Interviewer: The target is D-alanyl-D-alanine carboxypeptidase from Cbastvirus: MTKFKLSKTSLNNIKDVRSDIIELVKRSLEKSEHDFGIPTDGGKRTAQQQNNLFHKRPKVTQLDGFKKKSYHQSGKAVDIFIYDEHGACWNCISKYKDVAKIMKAEFLLMKEEGKFKGENLEWGGDWTRFKDYPHFQIK

The starting design is an 81-residue minibinder: QLPRIFDVELGPDYYYTFVAKPEADGFRFLFQAVRRRGDSVASASGQVFLPLPLDSSDEEIYQALKAFARSVDIEDFFPDR

A model of the two together, with the target as the first chain:
């Protein structure tokens, strides 16, 4: 395939995310050298969904969903996962970096088109204490 | 067509991501600057025009962007210096 598109499952997982972020993801996937999808819980979350993740072991988030809220709860965040020849790949760090590069470029192009005024794209791979390569958010 | 995108690193704590937009007399580059300070990460956006030939190679563009990055103080893009 010369262009990747979100699967039916990924479209369902992202459906309640902010519409301009959905557009950003779709544009980025079409231009990515790597196929990626949206995992279960990778889109908008309820407080209870976030709390359920907070209680997972090993720990996958520091945010309990009630006192400390995730950008996922307001529809301002999305997680991706890389597809490789074996299925979902969560440790393909170089591919996550490649996708982040495309995501940042498409974000900038969309800002030039008048979207995301006064906002910035933040990538979890840029974090220092708790890196989260799948994670993107608008702040 | 795939966008022409360039990452320019300034040590471990700063980098730019540039995306090229061709114009009649060169390229306009939209960019995001990223700064890591301890536990915090900040981003800022901007743009710059470089009067490069439209048939410039990726390596030629990358070298011009490195020269731009060295010619400015990246902290000037962040209001909380």
């Amino acid at each position: 395939m010369t262009k990747f598109k979100l699967s039916k499952t990924s479209l369902n997982n992202i459906k309640d995310v902010r519409s301009d972020i959905i557009e950003l993801v779709k544009r980025s996937l079409e231009k990515s050298e790597h196929d990626f999808g949206i995992p279960t819980d990778g889109g908008k979350r309820t407080a209870q969904q976030q709390n359920n993740l907070f209680h997972k072991r090993p720990k996958v988030t520091q945010l309990d969903g009630f006192k400390k809220k995730s950008y996922h709860q307001s529809g301002k965040a999305v997680d991706i996962f890389i597809y490789d020849e074996h299925g979902a790949c969560w440790n393909c760090i170089s591919k996550y970096k490649d996708v982040a590069k495309i995501m940042k470029a498409e974000f900038l192009l969309m800002k030039e088109e008048g979207k995301f005024k006064g906002e910035n794209l933040e990538w979890g791979g840029d974090w220092t204490r708790f890196k989260d390569y799948p994670h993107f958010q608008i702040k | 067509q795939l966008p022409r995108i360039f990452d320019v690193e300034l040590g471990p704590d700063y980098y730019y991501t540039f995306v090229a937009k061709p114009e009649a007399d060169g390229f306009r580059f939209l960019f995001q600057a990223v700064r890591r300070r301890g536990d915090s990460v900040a981003s800022a956006s901007g743009q710059v025009f470089l009067p490069l030939p439209l048939d410039s190679s990726d390596e030629e563009i990358y070298q011009a962007l490195k020269a731009f990055a060295r010619s400015v103080d990246i902290e000037d893009f962040f209001p909380d210096r």

Where do they meet?

Designer: The binder's strands lie across a target helix running from Lys101 to Glu112 and reach the stretch from Asn120 to Arg129. The binder's N-terminus sits by target Lys31. All structures and binding outcomes here are computed, not measured.

Interviewer: What happens with Asp7 to Pro and Phe31 to Gln in the binder?

Designer: Predicted binding is weaker. Pro7 still touches target Lys101, and Gln31, like the phenylalanine, only grazes target Leu108, but binder Tyr15 loses its hydrogen bonds to target Lys104 and Asp126. Both replacements fall in strands, and either could disturb the sheet.

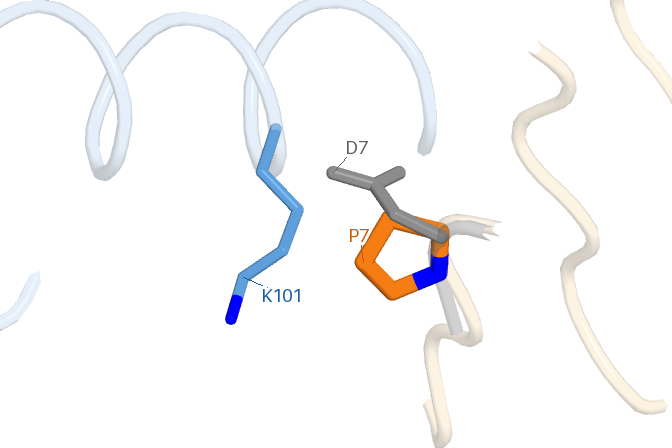
Asp7 to Pro beside target Lys101, with the old side chain gray, the new one orange and target residues blue. These views use one predicted model apiece and draw its polar contacts as dashes; only those that persist from model to model count as bonds in the text.

Interviewer: And Leu2 to Glu with Val19 to Thr?

Designer: The pair is predicted to be very damaging, and no reliable bound arrangement emerges. Leu2 in the lead rests against target Lys31, and Val19 against target Ala105 and Leu108. A hydroxyl may suit that nonpolar patch poorly, though the glutamate could also be responsible.

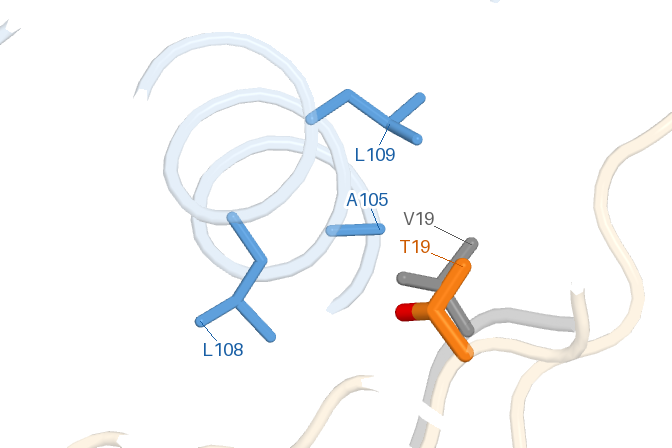
Val19 to Thr with target Ala105, Leu108 and Leu109.

Interviewer: What about Ser45 to Thr, in the fourth strand?

Designer: That is expected to enhance affinity. The serine's hydrogen bond to target Lys111 gives way to contact with target Leu108, and binder Gln32 gains a hydrogen bond to target Lys104. Threonine's extra methyl plausibly suits the leucine, and its branching favors strands. This design becomes the current lead.

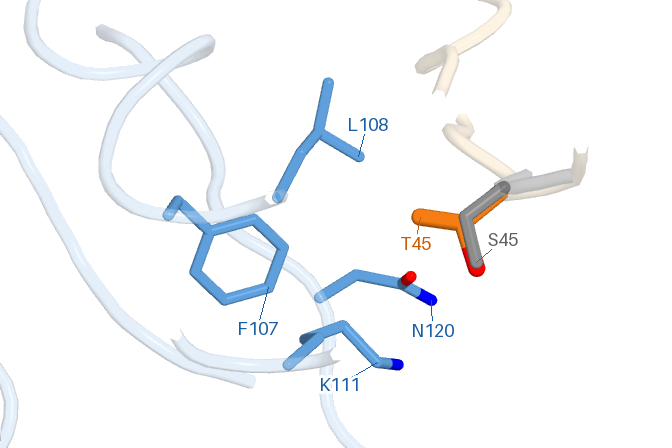
Ser45 to Thr with target Phe107, Leu108, Lys111 and Asn120.

Interviewer: How do Leu2 to Arg and Ile5 to Phe fare?

Designer: Predicted binding is much weaker. Arg2 leaves target Lys31 for Ile102 and a salt bridge with Glu33, while Phe5 keeps the isoleucine's partners, target Lys101, Ile102 and Ala105. Farther away, binder Arg36 loses its hydrogen bond to the target Asp126 backbone. The ring may be too bulky, but its effect isn't isolated.

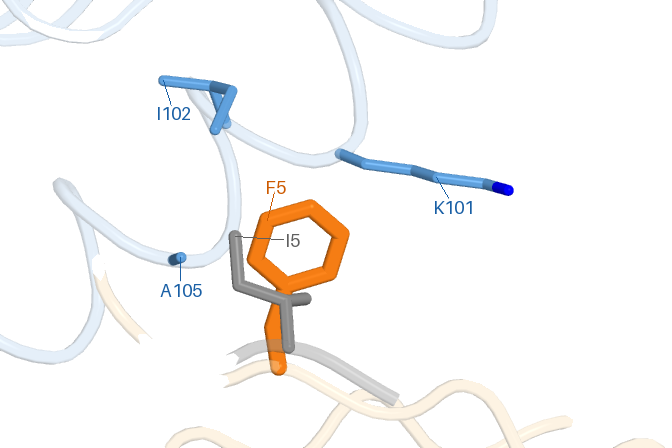
Ile5 to Phe with target Lys101, Ile102 and Ala105.

Interviewer: Suppose we take Arg36 to Tyr and Gln47 to His.

Designer: Together they are predicted to weaken binding sharply. Tyr36, in the third strand, keeps the hydrogen bond to the target Asp126 backbone but cannot form arginine's salt bridge. Binder Gly38 also loses its hydrogen bond to target Thr128, and His47 gives up a faint contact with target Glu112. The missing charge may contribute.

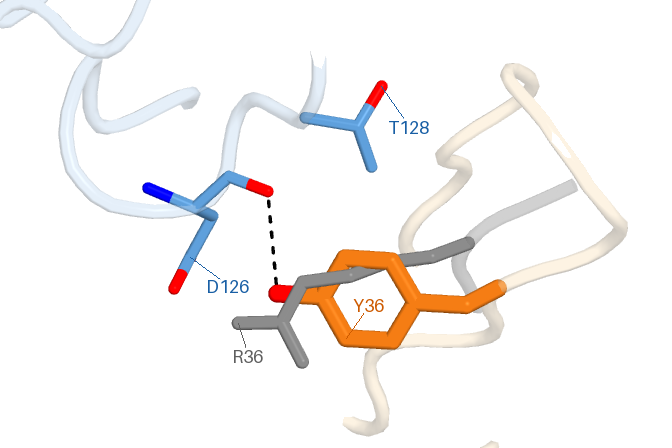
Arg36 to Tyr with target Asp126 and Thr128.

Interviewer: What comes of Asp7 to Glu with Ser43 to Asn?

Designer: This combination is predicted to be advantageous. Glu7 keeps a negative charge against target Lys101. Asn43 retains the backbone hydrogen bond to target Asn120 and now also nestles against it, although binder Gln32 loses its bond to target Lys104. Either longer side chain might fit better, and both carry forward.

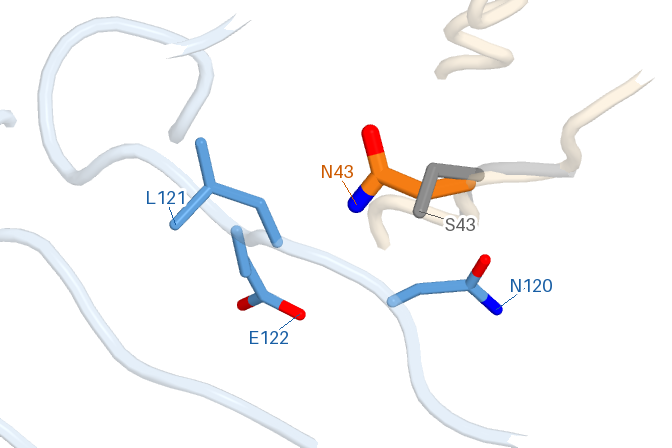
Ser43 to Asn with target Asn120, Leu121 and Glu122.

Interviewer: And Arg28 to Lys?

Designer: It is predicted to be harmless, with little change in binding. The arginine has no lasting target contact, whereas the lysine forms a salt bridge with target Glu112. Water competes for exposed charges, which may explain the lack of benefit. The lead keeps Arg28.

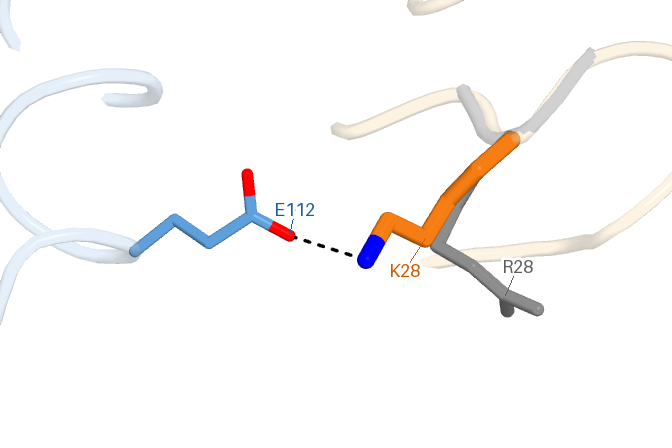
Arg28 to Lys beside target Glu112.

Interviewer: What does Gln32 to Leu do?

Designer: It is expected to reduce affinity. Both side chains lie against target Lys104 and Leu108, but only glutamine can hydrogen bond to the target Leu121 backbone. That suggests this third-strand position needs a polar tip.

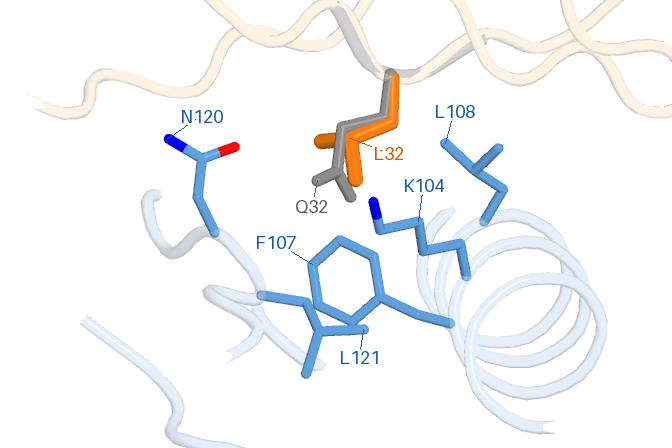
Gln32 to Leu with target Lys104, Phe107, Leu108, Asn120 and Leu121.

Interviewer: How about Ile5 to Glu with Tyr15 to His?

Designer: Predicted binding is far weaker, with no dependable placement of the binder. Glutamate would bring charge to Ile5's spot by target Ile102 and Ala105. Histidine may fall short of Tyr15's hydrogen-bond partners, target Lys104 and Asp126. Their effects can't be separated.

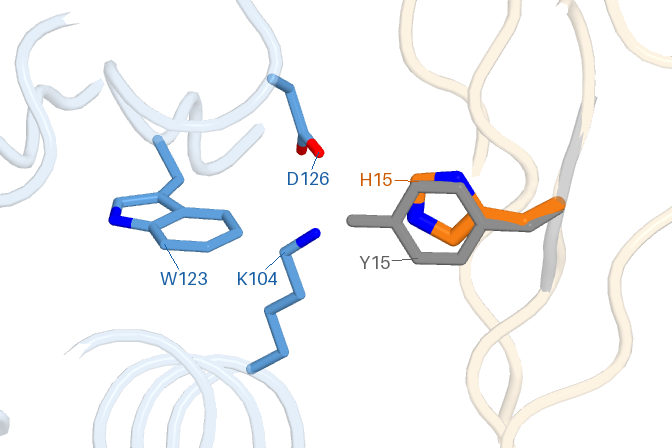
Tyr15 to His, laid onto the earlier design's pose, with target Lys104, Trp123 and Asp126.

Interviewer: Then Leu2 to Lys with Tyr15 to Ser?

Designer: These are predicted to be tolerated, leaving binding about the same. Lys2 trades target Lys31 for a salt bridge with Glu33, while Ser15 makes no persistent target contact. Gain and loss may cancel, but the tyrosine's hydrogen bonds appear dispensable in this setting. Neither replacement is kept.

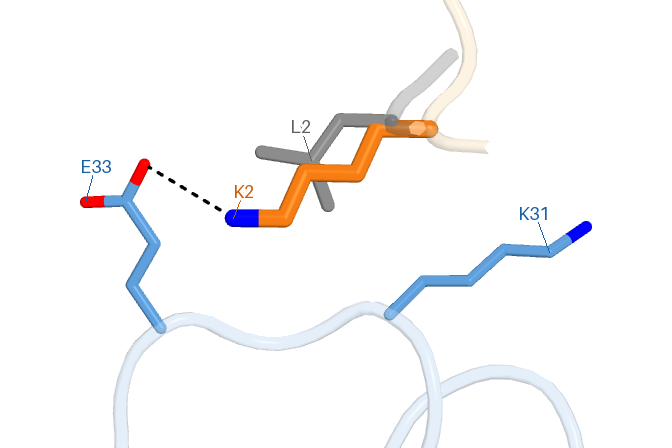
Leu2 to Lys with target Lys31 and Glu33.

Interviewer: What of Pro3 to Leu and Lys21 to Val?

Designer: Predicted binding is stronger. Proline touches only target Lys31, whereas Leu3 also reaches Ile102 and Glu106 from its loop. Val21 has less contact with target Leu109 than the lysine, and binder Gln47 gains a hydrogen bond to target Glu112. Leucine's reach or valine's strand preference could help, and both enter the current lead.

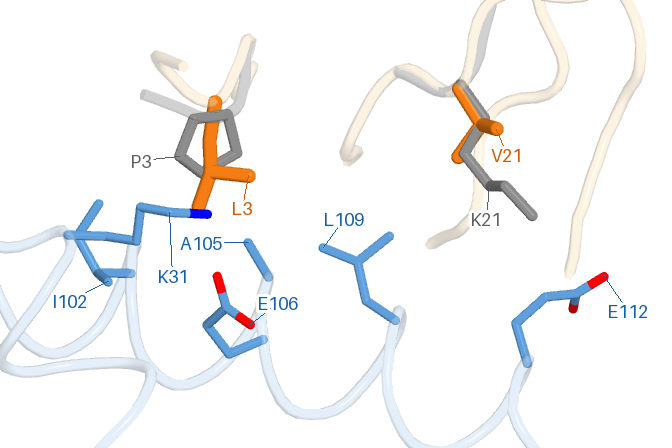
Pro3 to Leu and Lys21 to Val with target Lys31, Ile102, Ala105, Glu106, Leu109 and Glu112.

Interviewer: And Ile5 to Trp?

Designer: That is predicted to be very harmful. Tryptophan still meets target Lys101 and Ile102 but loses Ala105, and binder Arg36 loses its hold on target Thr128 and the Asp126 backbone. The large ring probably fits badly against the helix and shifts the sheet.

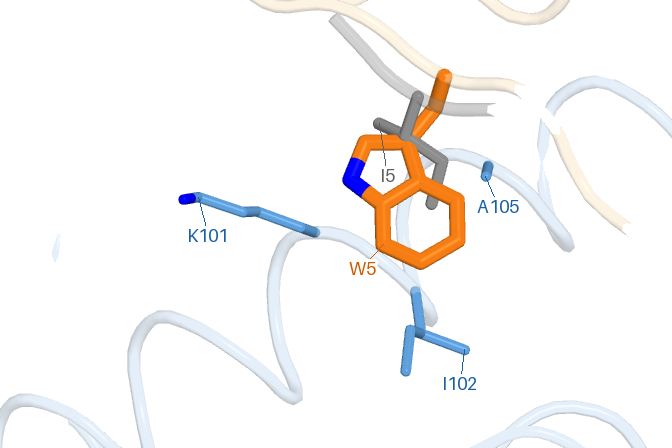
Ile5 to Trp with target Lys101, Ile102 and Ala105.

Interviewer: Where do Glu7 to Tyr and Asp39 to Asn leave us?

Designer: They are predicted to weaken binding. Tyr7 stays against target Lys101, and Asn39, in a loop, stays against target Arg129 but without the salt bridge. Each removes a negative charge beside a positive one, so either could cost attraction.

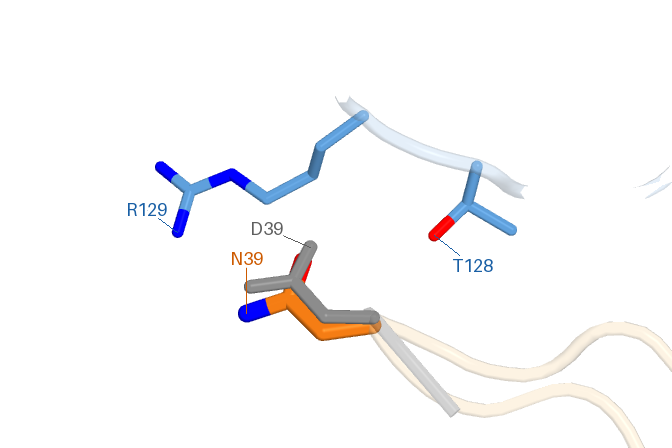
Asp39 to Asn with target Thr128 and Arg129.

Interviewer: What about Ala44 to Leu?

Designer: The replacement is predicted to be damaging. Both residues merely brush target Asn120, yet binder Leu3 loses target Ile102 and Glu106, and binder Tyr15 loses its bond to target Lys104. The local contacts don't explain this; the added bulk may disturb the binder's own fold.

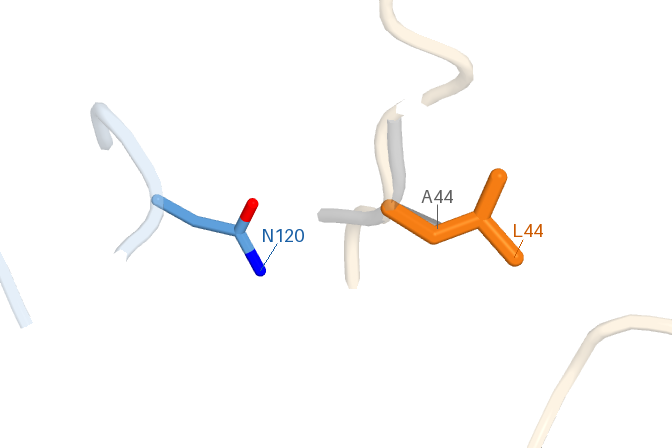
Ala44 to Leu beside target Asn120.

Interviewer: How does Arg36 to Asp turn out?

Designer: Predicted binding is weaker. Asp36 hydrogen bonds to target Thr128 but loses the salt bridge and backbone bond with target Asp126, and binder Asp39 loses its salt bridge to target Arg129. This single replacement supports wanting a long, positive side chain opposite Asp126.

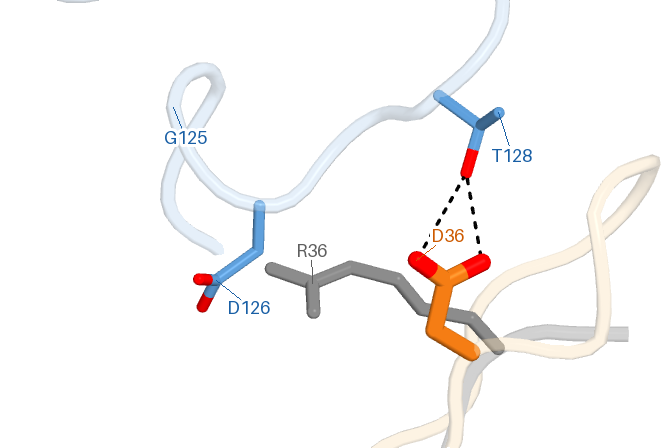
Arg36 to Asp with target Gly125, Asp126 and Thr128.

Interviewer: And Val21 to Pro with Phe31 to Gln?

Designer: They are expected to reduce affinity greatly. Both positions keep their faint contacts, with target Leu109 and Leu108 respectively, but binder Thr17 and Gln32 come away from target Lys104. Proline lacks the backbone hydrogen that pairs strands, and Phe31 may support the core, so I suspect a distorted sheet.

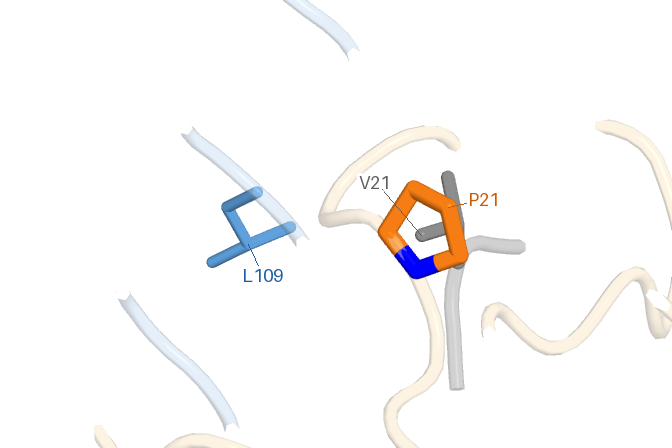
Val21 to Pro beside target Leu109.

Interviewer: What happens with Leu3 to Gln and Gln32 to Trp?

Designer: Predicted binding is much weaker. Gln3 hydrogen bonds to target Glu106 but loses Ile102. Trp32 adds contact with target Phe107 and Leu121 while giving up the hydrogen bond to the Leu121 backbone. That loss echoes leucine at this position, though either replacement could contribute.

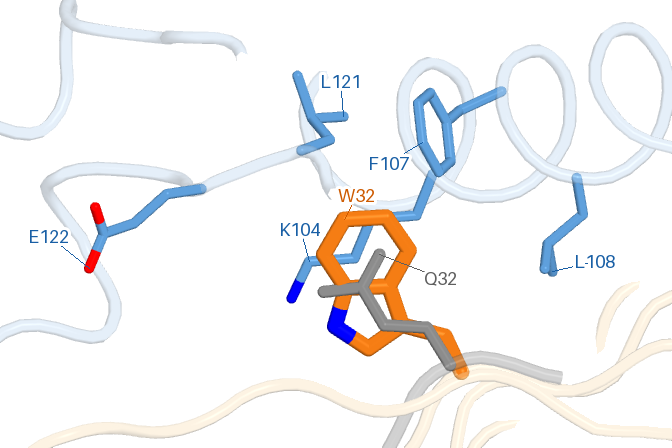
Gln32 to Trp with target Lys104, Phe107, Leu108, Leu121 and Glu122.

Interviewer: How about Glu7 to Leu with Leu30 to Lys?

Designer: This design is predicted to be highly damaging to binding. Leu7 still touches target Lys101, now without a complementary charge. Lys30 gains a salt bridge with target Glu112 but loses Leu109, and binder Gln47 loses its bond to Glu112. A charge may be a poor trade for covering the target's leucines, though that isn't isolated.

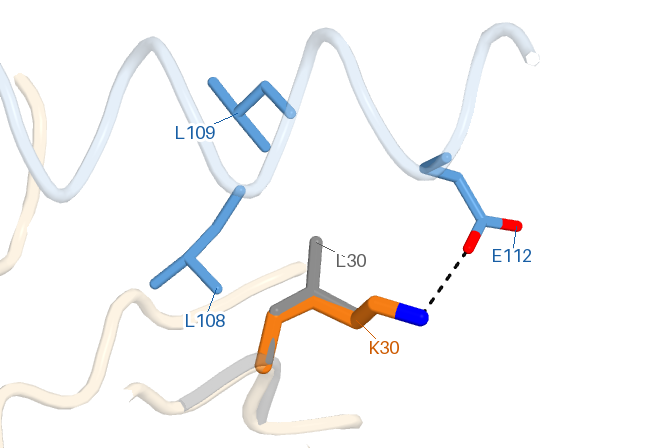
Leu30 to Lys with target Leu108, Leu109 and Glu112.

Interviewer: And Leu3 to His with Tyr15 to His?

Designer: The pair is predicted to weaken binding severely, and no convincing complex forms. His3 would put a polar ring where leucine meets target Ile102, and His15 would alter the contacts with target Lys104 and Asp126. Both designs with His15 lack a reliable pose, but each carries another replacement.

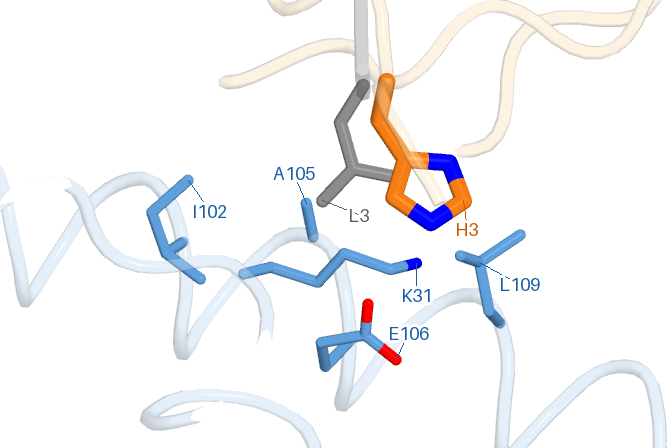
Leu3 to His, laid onto the earlier design's pose, with target Lys31, Ile102, Ala105, Glu106 and Leu109.

Interviewer: Which design comes out best overall?

Designer: The one combining Pro3 to Leu, Asp7 to Glu, Lys21 to Val, Ser43 to Asn and Ser45 to Thr. Its predicted binding is far stronger than the starting design's, and its interface is modelled with confidence.

Its sequence is: QLLRIFEVELGPDYYYTFVAVPEADGFRFLFQAVRRRGDSVANATGQVFLPLPLDSSDEEIYQALKAFARSVDIEDFFPDR

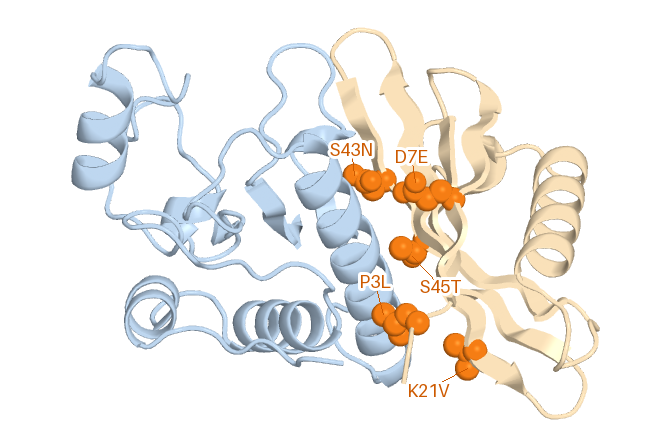
The whole final complex, with the target pale blue, the binder pale orange and side chains that differ from the start as orange spheres.

Interviewer: So what does this target want from a binder?

Designer: The predictions favor modestly sized nonpolar side chains along the target helix: binder Leu3 and Ile5 by target Ile102, Val19 by Ala105 and Leu108, and Leu30 by Leu108 and Leu109. Thr45 adds contact with target Leu108.

Around that patch, they favor matched polar partners: binder Gln32 for the target Leu121 backbone, Asn43 for Asn120, Arg36 for Asp126, and acidic residues at 7 and 39 for Lys101 and Arg129. Binder Tyr15 bridges target Lys104 and Asp126, though serine is tolerated alongside Lys2. Support is firmest at binder positions 5, 32, 36 and 45, where single replacements isolate the effect.

The predictions argue against bulk at binder positions 5 and 44, loss of Gln32's polar tip and a negative charge at 36. More tentatively, they disfavor proline in the strands, histidine at 15, glutamine at 31 and polar replacements at 3, 5, 19 and 30. A new salt bridge at the edge is not by itself enough to strengthen predicted binding.